# Tuning a minibinder against a Cyclobacteriaceae nucleotidyltransferase

The target was a nucleotidyltransferase from Cyclobacteriaceae, possibly a single domain of the full protein. Its binding site consisted of an exposed strand, an adjacent helical surface and loops rich in charged residues.

Target sequence: MNFTHPAHQEMLFALIDGQVDFILIGGYAVIYHGYVRTTGDMDVWVKPTNENKEKLLNVFRKLRFDPEGVEIIAKMDFSGVVVFHVGVEPERIDFLSKVQGLNFDEAYNNKASLKVKNFQIPVLRLDDLITNKLLSGRTKDKADVEYLIKINQR

Starting binder, 74 residues: MKREKIKKEFKKYAEKAKEIAKKTGDAEEGDAYINKVAKEFQKKYGKEFMIKDYYSEPNGKFYFYPMFRDLEKQ

Predicted starting complex, target first:
């Protein structure tokens, strides 16, 4: 279970410890479901509520991100569409509130789980991952879908 | 070097990234530029340097904000 970058693991553990409501999506979810490939960014889908925003801000503060950067996030309305990134590649982390074709509460109820050390990380289930990638229509997403369907039909 | 001076220096490149995005009509080209600069800043000033960037839906603007995170030790 060593496909996650150490800086990404640090954030994931902090999110769990901070009781942030989130689902791991994107490239890490593709790898979780068996497509052996590299991924650059970590994509974190956060519950679209301002209550969840406050939990996320506390995580950033505990991780000692500077207060000016945290305040920018604090001014966002998480009940709307939020997209932001922190870090520098290859340790970049993407946070988003909306995923095309999916509802957070439904996806969270159906989530898969990735065990990393003693932590259970919420991961987007295969069907939801495929749904989102099909709606995106990008060439790379179509390739991911074709591979994921093939390897999981056994 | 003082963190505020480093942030001020980076902001000059952040403005150039916005100009690139406008000139090309492609936000991803501006993002690619600023991430390359951020890697160079991290190499020069240490891993505590990083960036936060986001798109503001109501304003229709991209923001590339330099910031630091204290790691306490190397």
């Amino acid at each position: 279970m060593n496909f996650t970058h150490p800086a990404h693991q640090e954030m994931l553990f902090a999110l769990i410890d901070g009781q942030v409501d989130f689902i791991l999506i994107g490239g890490y979810a593709v790898i979780y479901h068996g497509y052996v490939r590299t991924t650059g960014d970590m994509d974190v889908w956060v519950k679209p509520t301002n209550e969840n925003k406050e939990k996320l801000l506390n995580v950033f503060r505990k991780l000692r991100f500077d207060p000016e950067g945290v305040e920018i996030i604090a001014k966002m309305d998480f009940s709307g569409v939020v997209v932001f990134h922190v870090g520098v590649e290859p340790e970049r982390i993407d946070f988003l509130s909306k995923v095309q074709g999916l509802n957070f509460d439904e996806a969270y109820n159906n989530k898969a789980s990735l065990k990393v050390k003693n932590f259970q990380i919420p991961v987007l289930r295969l069907d939801d991952l495929i749904t989102n990638k099909l709606l995106s229509g990008r060439t790379k997403d179509k390739a991911d879908v074709e591979y994921l369907i093939k390897i999981n039909q056994r | 070097m003082k963190r505020e001076k480093i942030k001020k220096e980076f902001k000059k490149y952040a403005e150039k990234a916005k100009e690139i995005a406008k000139k090309t009509g492609d936000a991803e080209e501006g993002d690619a530029y600023i991430n390359k600069v951020a890697k160079e800043f991290q190499k020069k000033y240490g891993k505590e340097f990083m960036i936060k960037d986001y798109y503001s839906e109501p304003n229709g603007k991209f923001y590339f904000y330099p910031m630091f995170r204290d790691l306490e030790k190397q």

All structures here were predicted, and each effect I describe came from a computed assessment of the interface, with nothing measured.

At the start, the binder's first strand paired with the target backbone at H85 and G87. Its second strand and the following loop ran along target L63 to D66, while its second helix lay against target V88, E89 and R92. Each candidate was made from the baseline, meaning the best design at that point, and substitution positions always refer to the binder.

## The charged rim and backbone pairing

Candidate 1 combined K to L at position 7 with I to A at position 51. With these introduced, predicted affinity fell. Binder K7, in the first helix, had formed salt bridges with target D66 and E68, which leucine cannot do. Binder I51 had paired with target G87 through its backbone, and alanine favors strands less. Either loss could have mattered, but the variant could not be placed reliably.

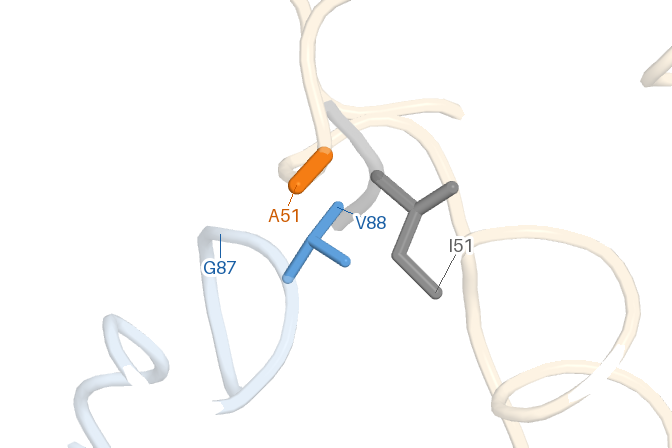
I to A at position 51, overlaid on the earlier pose near target G87 and V88, with the old side chain gray, the new one orange and target residues blue. Only one of the repeated predictions is pictured each time, with dashes for its possible hydrogen bonds; the description keeps to bonds found in a majority of the models.

Candidate 2 changed D to N at position 31, M to F at position 67 and L to A at position 71. In predicted binding, the advantage went to the baseline. Binder D31 had formed a salt bridge with target R92, M67 had rested on target F65 and D66, and L71 had no regular partner. The new binding geometry was too uncertain to reveal a cause.

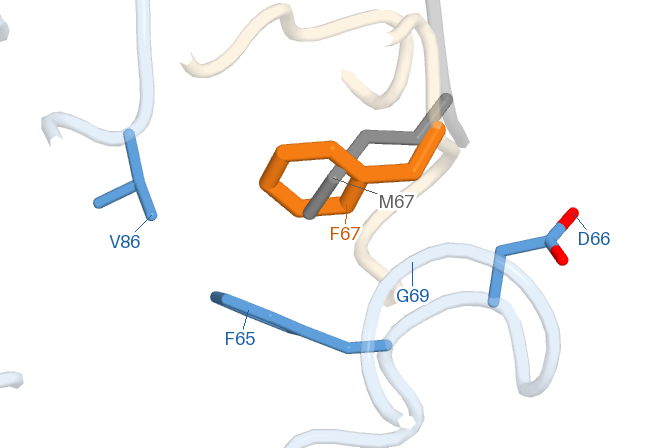
M to F at position 67, with target F65, D66, G69 and V86.

Candidate 3 carried K to Y at position 39, M to K at position 67 and E to Q at position 72. This form was predicted to grip less tightly. It removed binder K39's charge pairing with target E89 and put a charge where methionine had met target F65; binder E72 had lacked any lasting contact. The first two seemed plausible costs, though no dependable arrangement emerged to check.

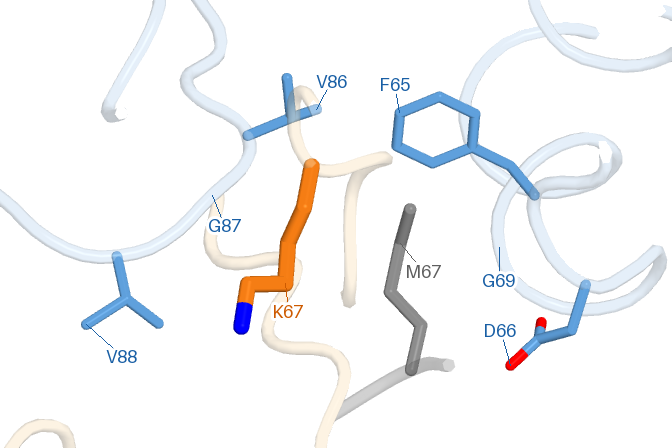
M to K at position 67, overlaid on the earlier pose near target F65, D66 and V86.

Candidate 4, K to V at position 39 with R to H at position 69, placed below the baseline in predicted binding. Binder R69 had reached from its loop to form a salt bridge with target E10, hydrogen bond to the L63 backbone and lie against L63 and F65. Shorter, mostly neutral histidine would probably struggle to do the same, but the docking was unresolved and binder K39's charge had gone too.

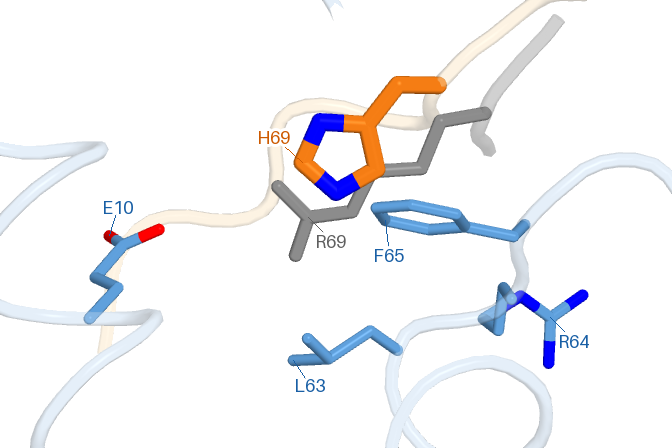
R to H at position 69, with target E10, L63, R64 and F65.

Candidate 5 changed Y to F at position 55, and the computed binding verdict was steady. Binder Y55 had only grazed target V83, whereas F55 made a backbone hydrogen bond to it. The hydroxyl appeared dispensable, but the substitution was not kept.

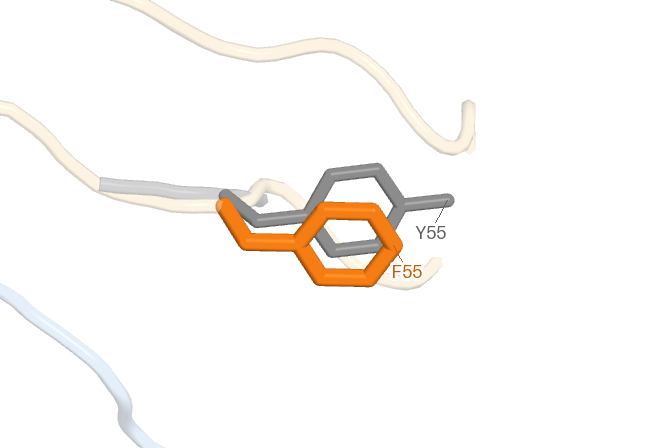
Y to F at position 55, with no target residue near enough to draw.

Candidate 6 introduced N to Q at position 35, and predicted affinity held about steady. The longer amide traded a hydrogen bond to target R92 for packing and a hydrogen bond to the backbone of target E89, while binder D31 ended up near that residue's like charge. It looked like an even exchange, and the starting design remained the baseline.

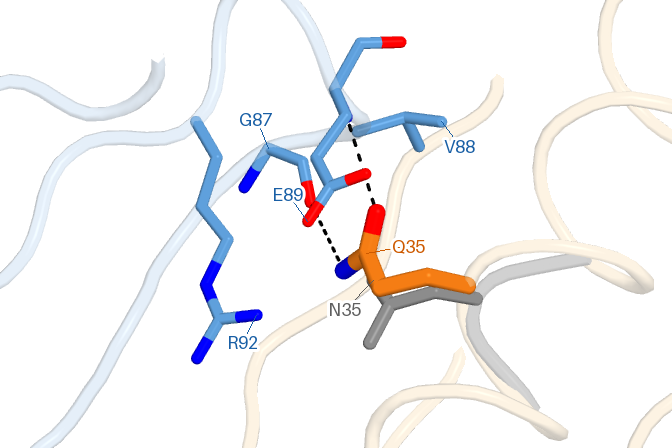
N to Q at position 35, with target V88, E89 and R92.

## The hydrophobic patch and its neighbors

Candidate 7 changed K to L at position 52, and in predicted binding the advantage went to the variant by a wide margin. The first-strand lysine had lain among target I72, I73, F84 and V86. Leucine touched target G69, I72, I73 and F84, probably covering this greasy patch without the cost of burying a charge. Elsewhere, binder K47 gained a salt bridge with target E91, while hydrogen bonds from binder N35 to target R92 and binder F68 to target D66 were lost. This became the baseline.

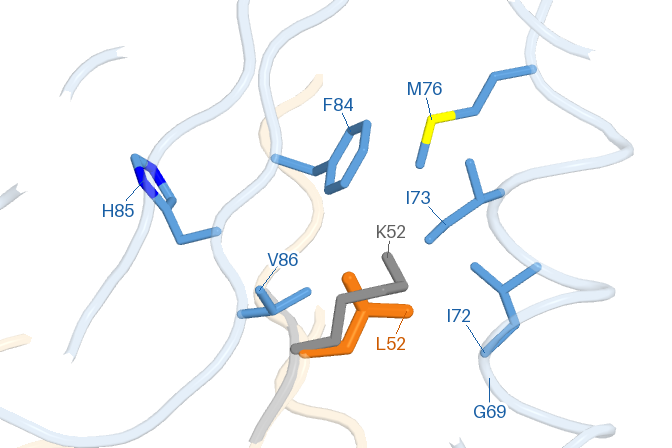
K to L at position 52, with target G69, I72, I73, F84 and V86.

Candidate 8, the form with M to Y at position 67, was predicted to grip far less tightly. Tyrosine kept methionine's contacts with target F65 and D66 but lost V86. Binder M50 also left target F65, and binder D70 lost its backbone bond to target R64. The rigid, polar-tipped ring probably fitted poorly where a flexible chain had nestled, disturbing its neighbors.

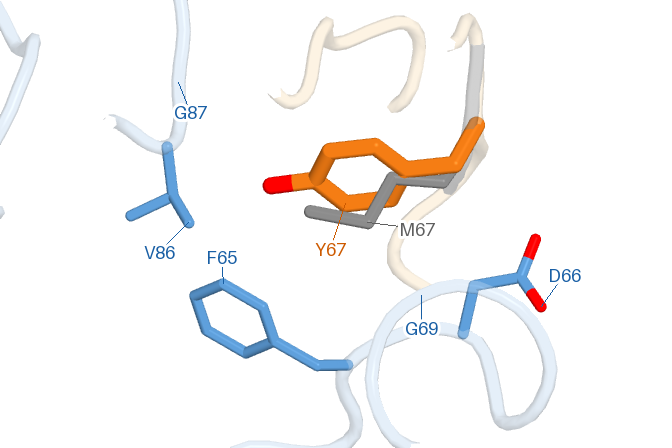
M to Y at position 67, with target F65, D66 and V86.

Candidate 9, Y to L at position 54, came out level with the baseline in modelled binding. Packing shifted from target M76 to F84. Binder Y65 lost its contacts with target E68 and G69, while binder F68 regained a hydrogen bond to target D66. These changes may have cancelled, and tyrosine stayed.

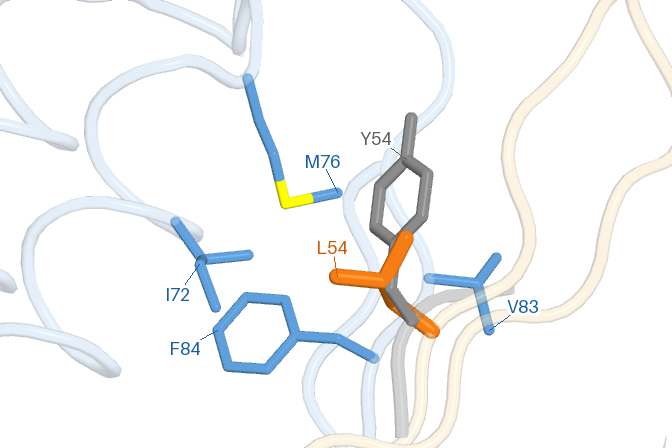
Y to L at position 54, with target I72, M76, V83 and F84.

Candidate 10 changed Y to F at position 63, and the verdict on predicted binding was essentially unchanged. Neither ring at this second-strand position touched the target consistently, so the hydroxyl presumably offered little. The baseline was retained.

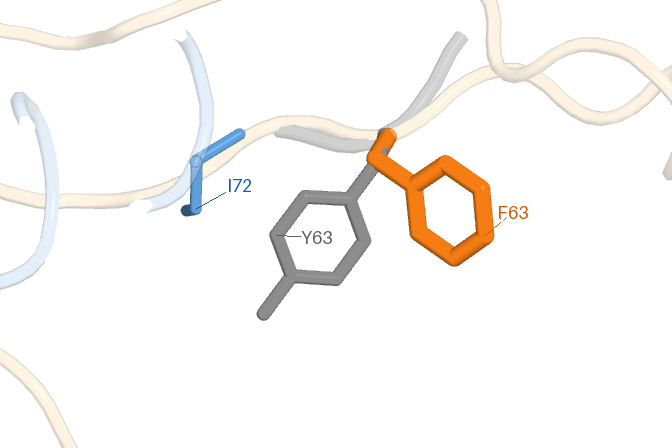
Y to F at position 63, with target I72.

## The strand edges

Candidate 11 combined K to F at position 39, D to N at position 53 and F to S at position 68. With these in place, predicted affinity dropped. Binder F39 only brushed target V88 and E89, where lysine had packed. Binder N53 lost the salt bridge to target R92 but added a hydrogen bond to H85, and binder S68 kept the backbone pairing with target D66. Binder M67 also slipped off target V86. Poorer packing may have contributed, but no substitution was isolated.

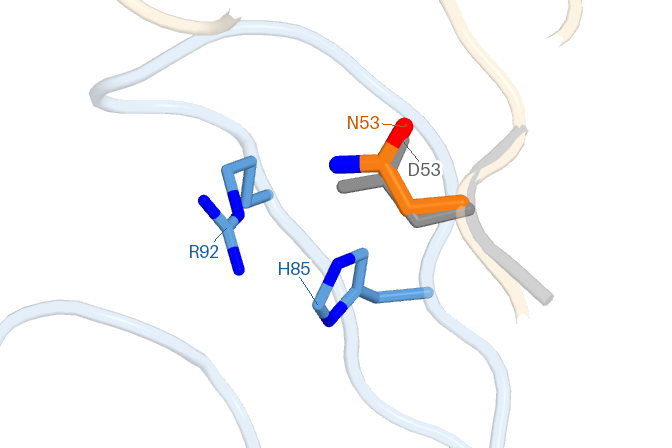
D to N at position 53, with target H85 and R92.

Candidate 12 changed L to K at position 52, M to N at position 67 and R to K at position 69. The binding prediction strongly favored the baseline. No trustworthy complex emerged, so the fate of the salt bridge to target E10 was unknown. Returning a charge to the patch around target I72 and F84 reversed the earlier gain, and asparagine probably replaced methionine's packing poorly.

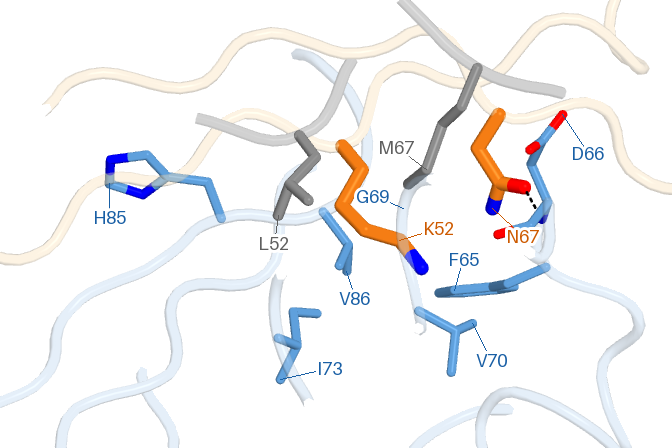
L to K at position 52 and M to N at position 67, with target F65, D66, I73 and V86.

Candidate 13 carried Q to W at position 42, F to H at position 68 and R to Y at position 69. This form was expected to hold the target much more loosely. Binder Q42 had leaned on target V88, binder F68 had paired with target D66, and binder R69 had engaged target E10. Tyrosine could not supply that positive charge, although without a reliable placement the cause stayed open.

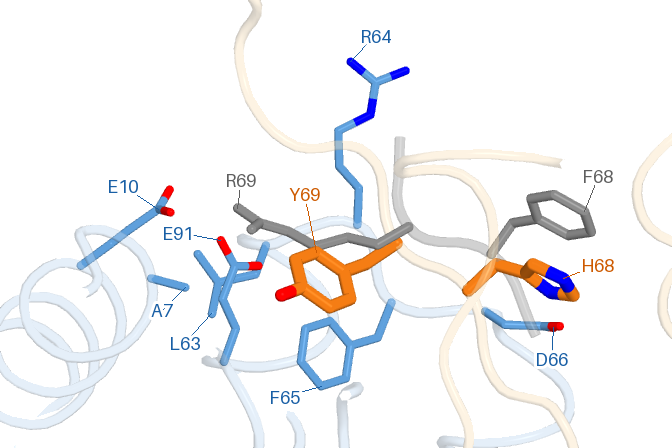
R to Y at position 69 and F to H at position 68, with target E10, L63, F65 and D66.

Candidate 14 combined D to G at position 53, Y to W at position 55 and F to W at position 62. Computed binding placed it above the baseline. Binder G53 kept its backbone bond to target H85, despite losing packing there and the salt bridge to R92. Binder W55 turned a glancing contact with target V83 into a backbone hydrogen bond, and W62 settled against V83, where phenylalanine had made no steady contact. Better coverage of this strand may have outweighed the losses. All three were carried forward.

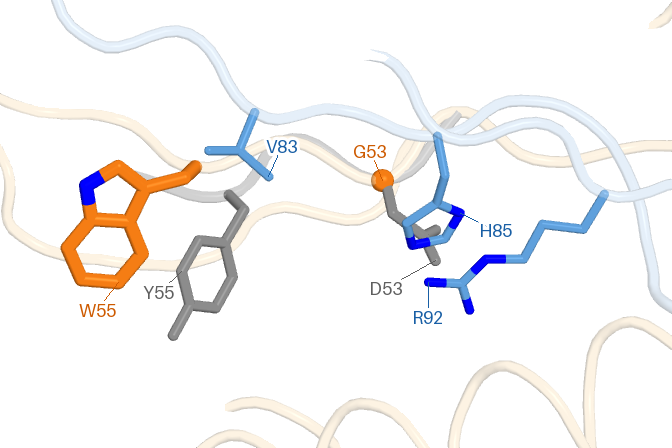
D to G at position 53 and Y to W at position 55, with target V83, H85 and R92.

Candidate 15 changed M to Q at position 50 and Y to Q at position 54, and the predicted binding verdict was an improvement. Binder Q50 kept target F65 but lost G87, while Q54 kept target M76 but lost I72 and F84. Those losses did not explain the gain. Neighboring adjustments might have: binder W55 now packed against target V83, binder W62 moved to target H85, and binder N35 met target E89. Both glutamines joined the baseline.

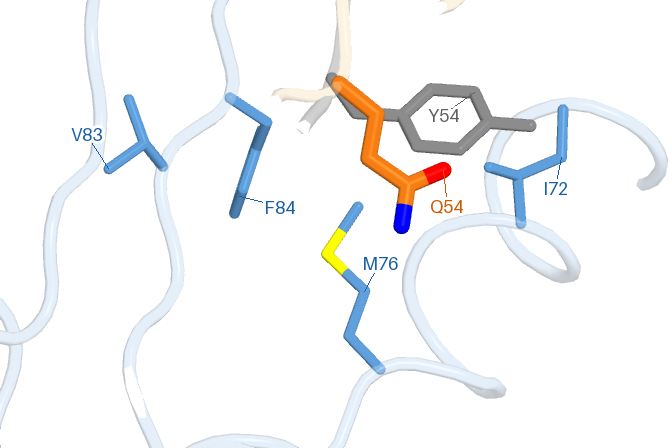
Y to Q at position 54, with target I72, M76, V83 and F84.

## The terminal loop and the first strand

Candidate 16 introduced I to V at position 51 and R to Q at position 69, and modelled affinity declined. Binder V51 preserved the backbone bond to target G87. Binder Q69 still hydrogen bonded to target L63 and touched F65, but lost the E10 salt bridge and the packing on L63. The missing charge was a plausible cause.

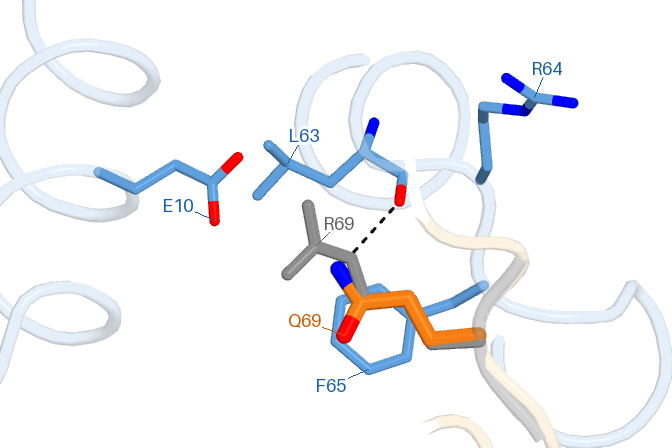
R to Q at position 69, with target E10, L63, R64 and F65.

Candidate 17 combined I to V at position 51, N to E at position 59 and R to K at position 69. Against the baseline, the predicted binding advantage went to the variant. Binder V51 again paired with target G87, and loop position 59 had no stable contact before or after. Binder K69 lost the hydrogen bond to target L63 but kept the E10 salt bridge and packing on L63 and F65. Comparison with candidate 16 suggested that charge mattered more than that hydrogen bond, though binder E59 could have contributed. All three were kept.

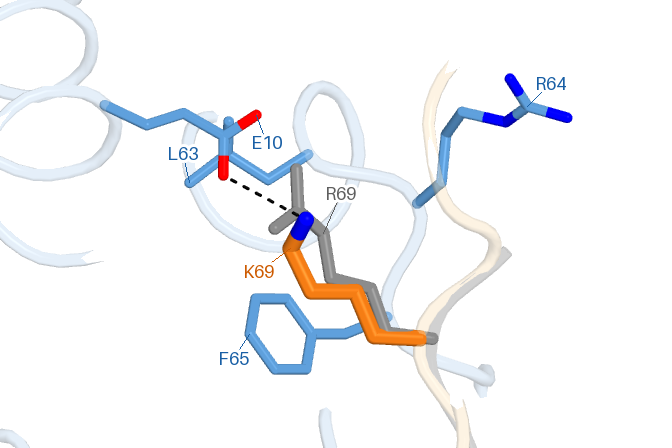
R to K at position 69, with target E10, L63, R64 and F65.

Candidate 18 carried L to Q at position 52, L to W at position 71 and K to W at position 73. Its predicted grip was weaker. Binder Q52 gained a hydrogen bond to the target G69 backbone and contact with V86, but lost I72 and F84. Neither loop tryptophan found a steady partner. The new polar bond apparently did not repay the lost hydrophobic packing.

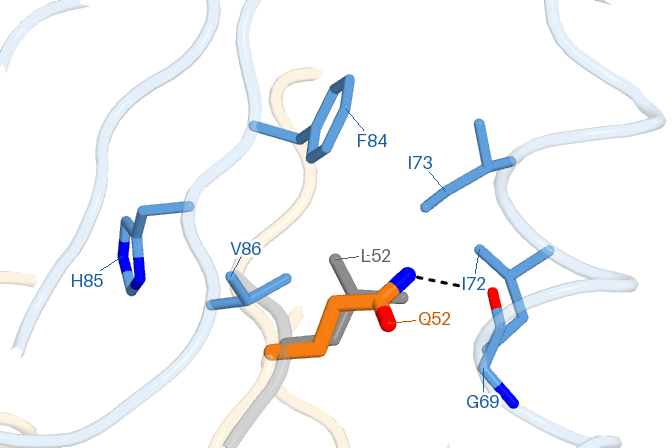
L to Q at position 52, with target G69, I72, I73, F84 and V86.

Candidate 19 changed L to R at position 52, Q to N at position 54 and L to N at position 71. Predicted binding put it far below the baseline. Binder R52 lost target F84 and brought charge into the nonpolar patch, probably a major cost. The shorter N54 only skimmed target M76 and its neighbors, while position 71 remained marginal beside target R64. Binder D31 also lost its bonds to target H85 and R92.

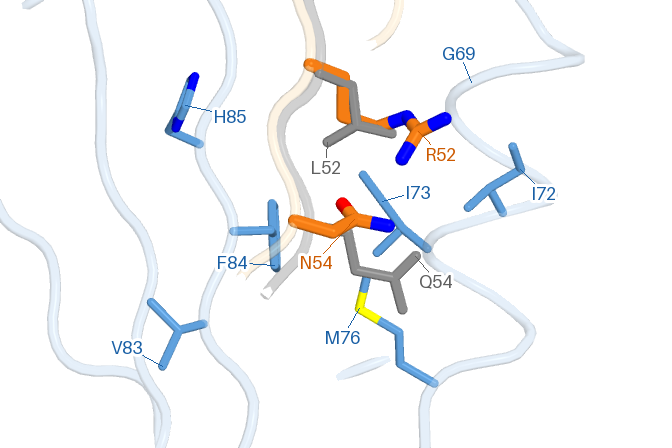
L to R at position 52 and Q to N at position 54, with target I72, I73, M76 and F84.

## The interface as a whole

Candidate 17 was the best design overall, with far better predicted binding than the start and a confidently modelled interface.

Final sequence: MKREKIKKEFKKYAEKAKEIAKKTGDAEEGDAYINKVAKEFQKKYGKEFQVLGQWSEPEGKWYFYPMFKDLEKQ

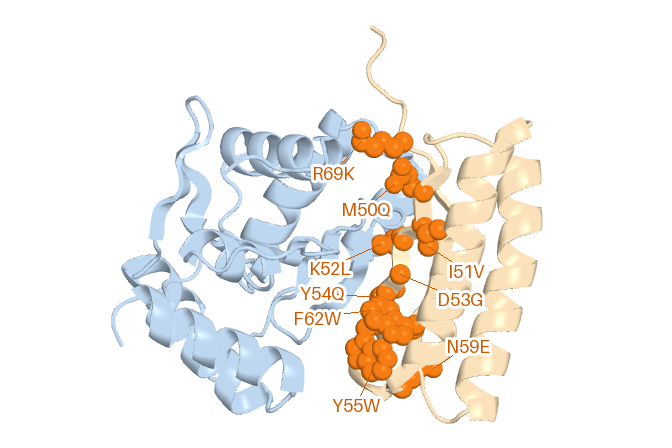
The final complex, with the target pale blue, the binder pale orange and side chains that differ from the start as orange spheres.

The predictions most clearly favored leucine at binder position 52, against target I72, I73 and F84; designs with lysine, glutamine or arginine there fared worse. They also favored flexible, nonpolar methionine at position 67 beside target F65, and a long, positive side chain at position 69 for target E10.

Backbone pairing held the register, joining binder positions 51, 53 and 55 to target G87, H85 and V83, and binder positions 68 and 70 to target D66 and R64. Along the target strand, binder tryptophans at 55 and 62 with glycine at 53 were favored as a group, as were the glutamines at 50 and 54.

The things to avoid, on these predictions, were charge or polarity at position 52, rings or polar residues at position 67, and loss of the positive charge at position 69. Among those warnings, only lysine at 52 and tyrosine at 67 rested on single substitutions; the rest were inferred from combinations.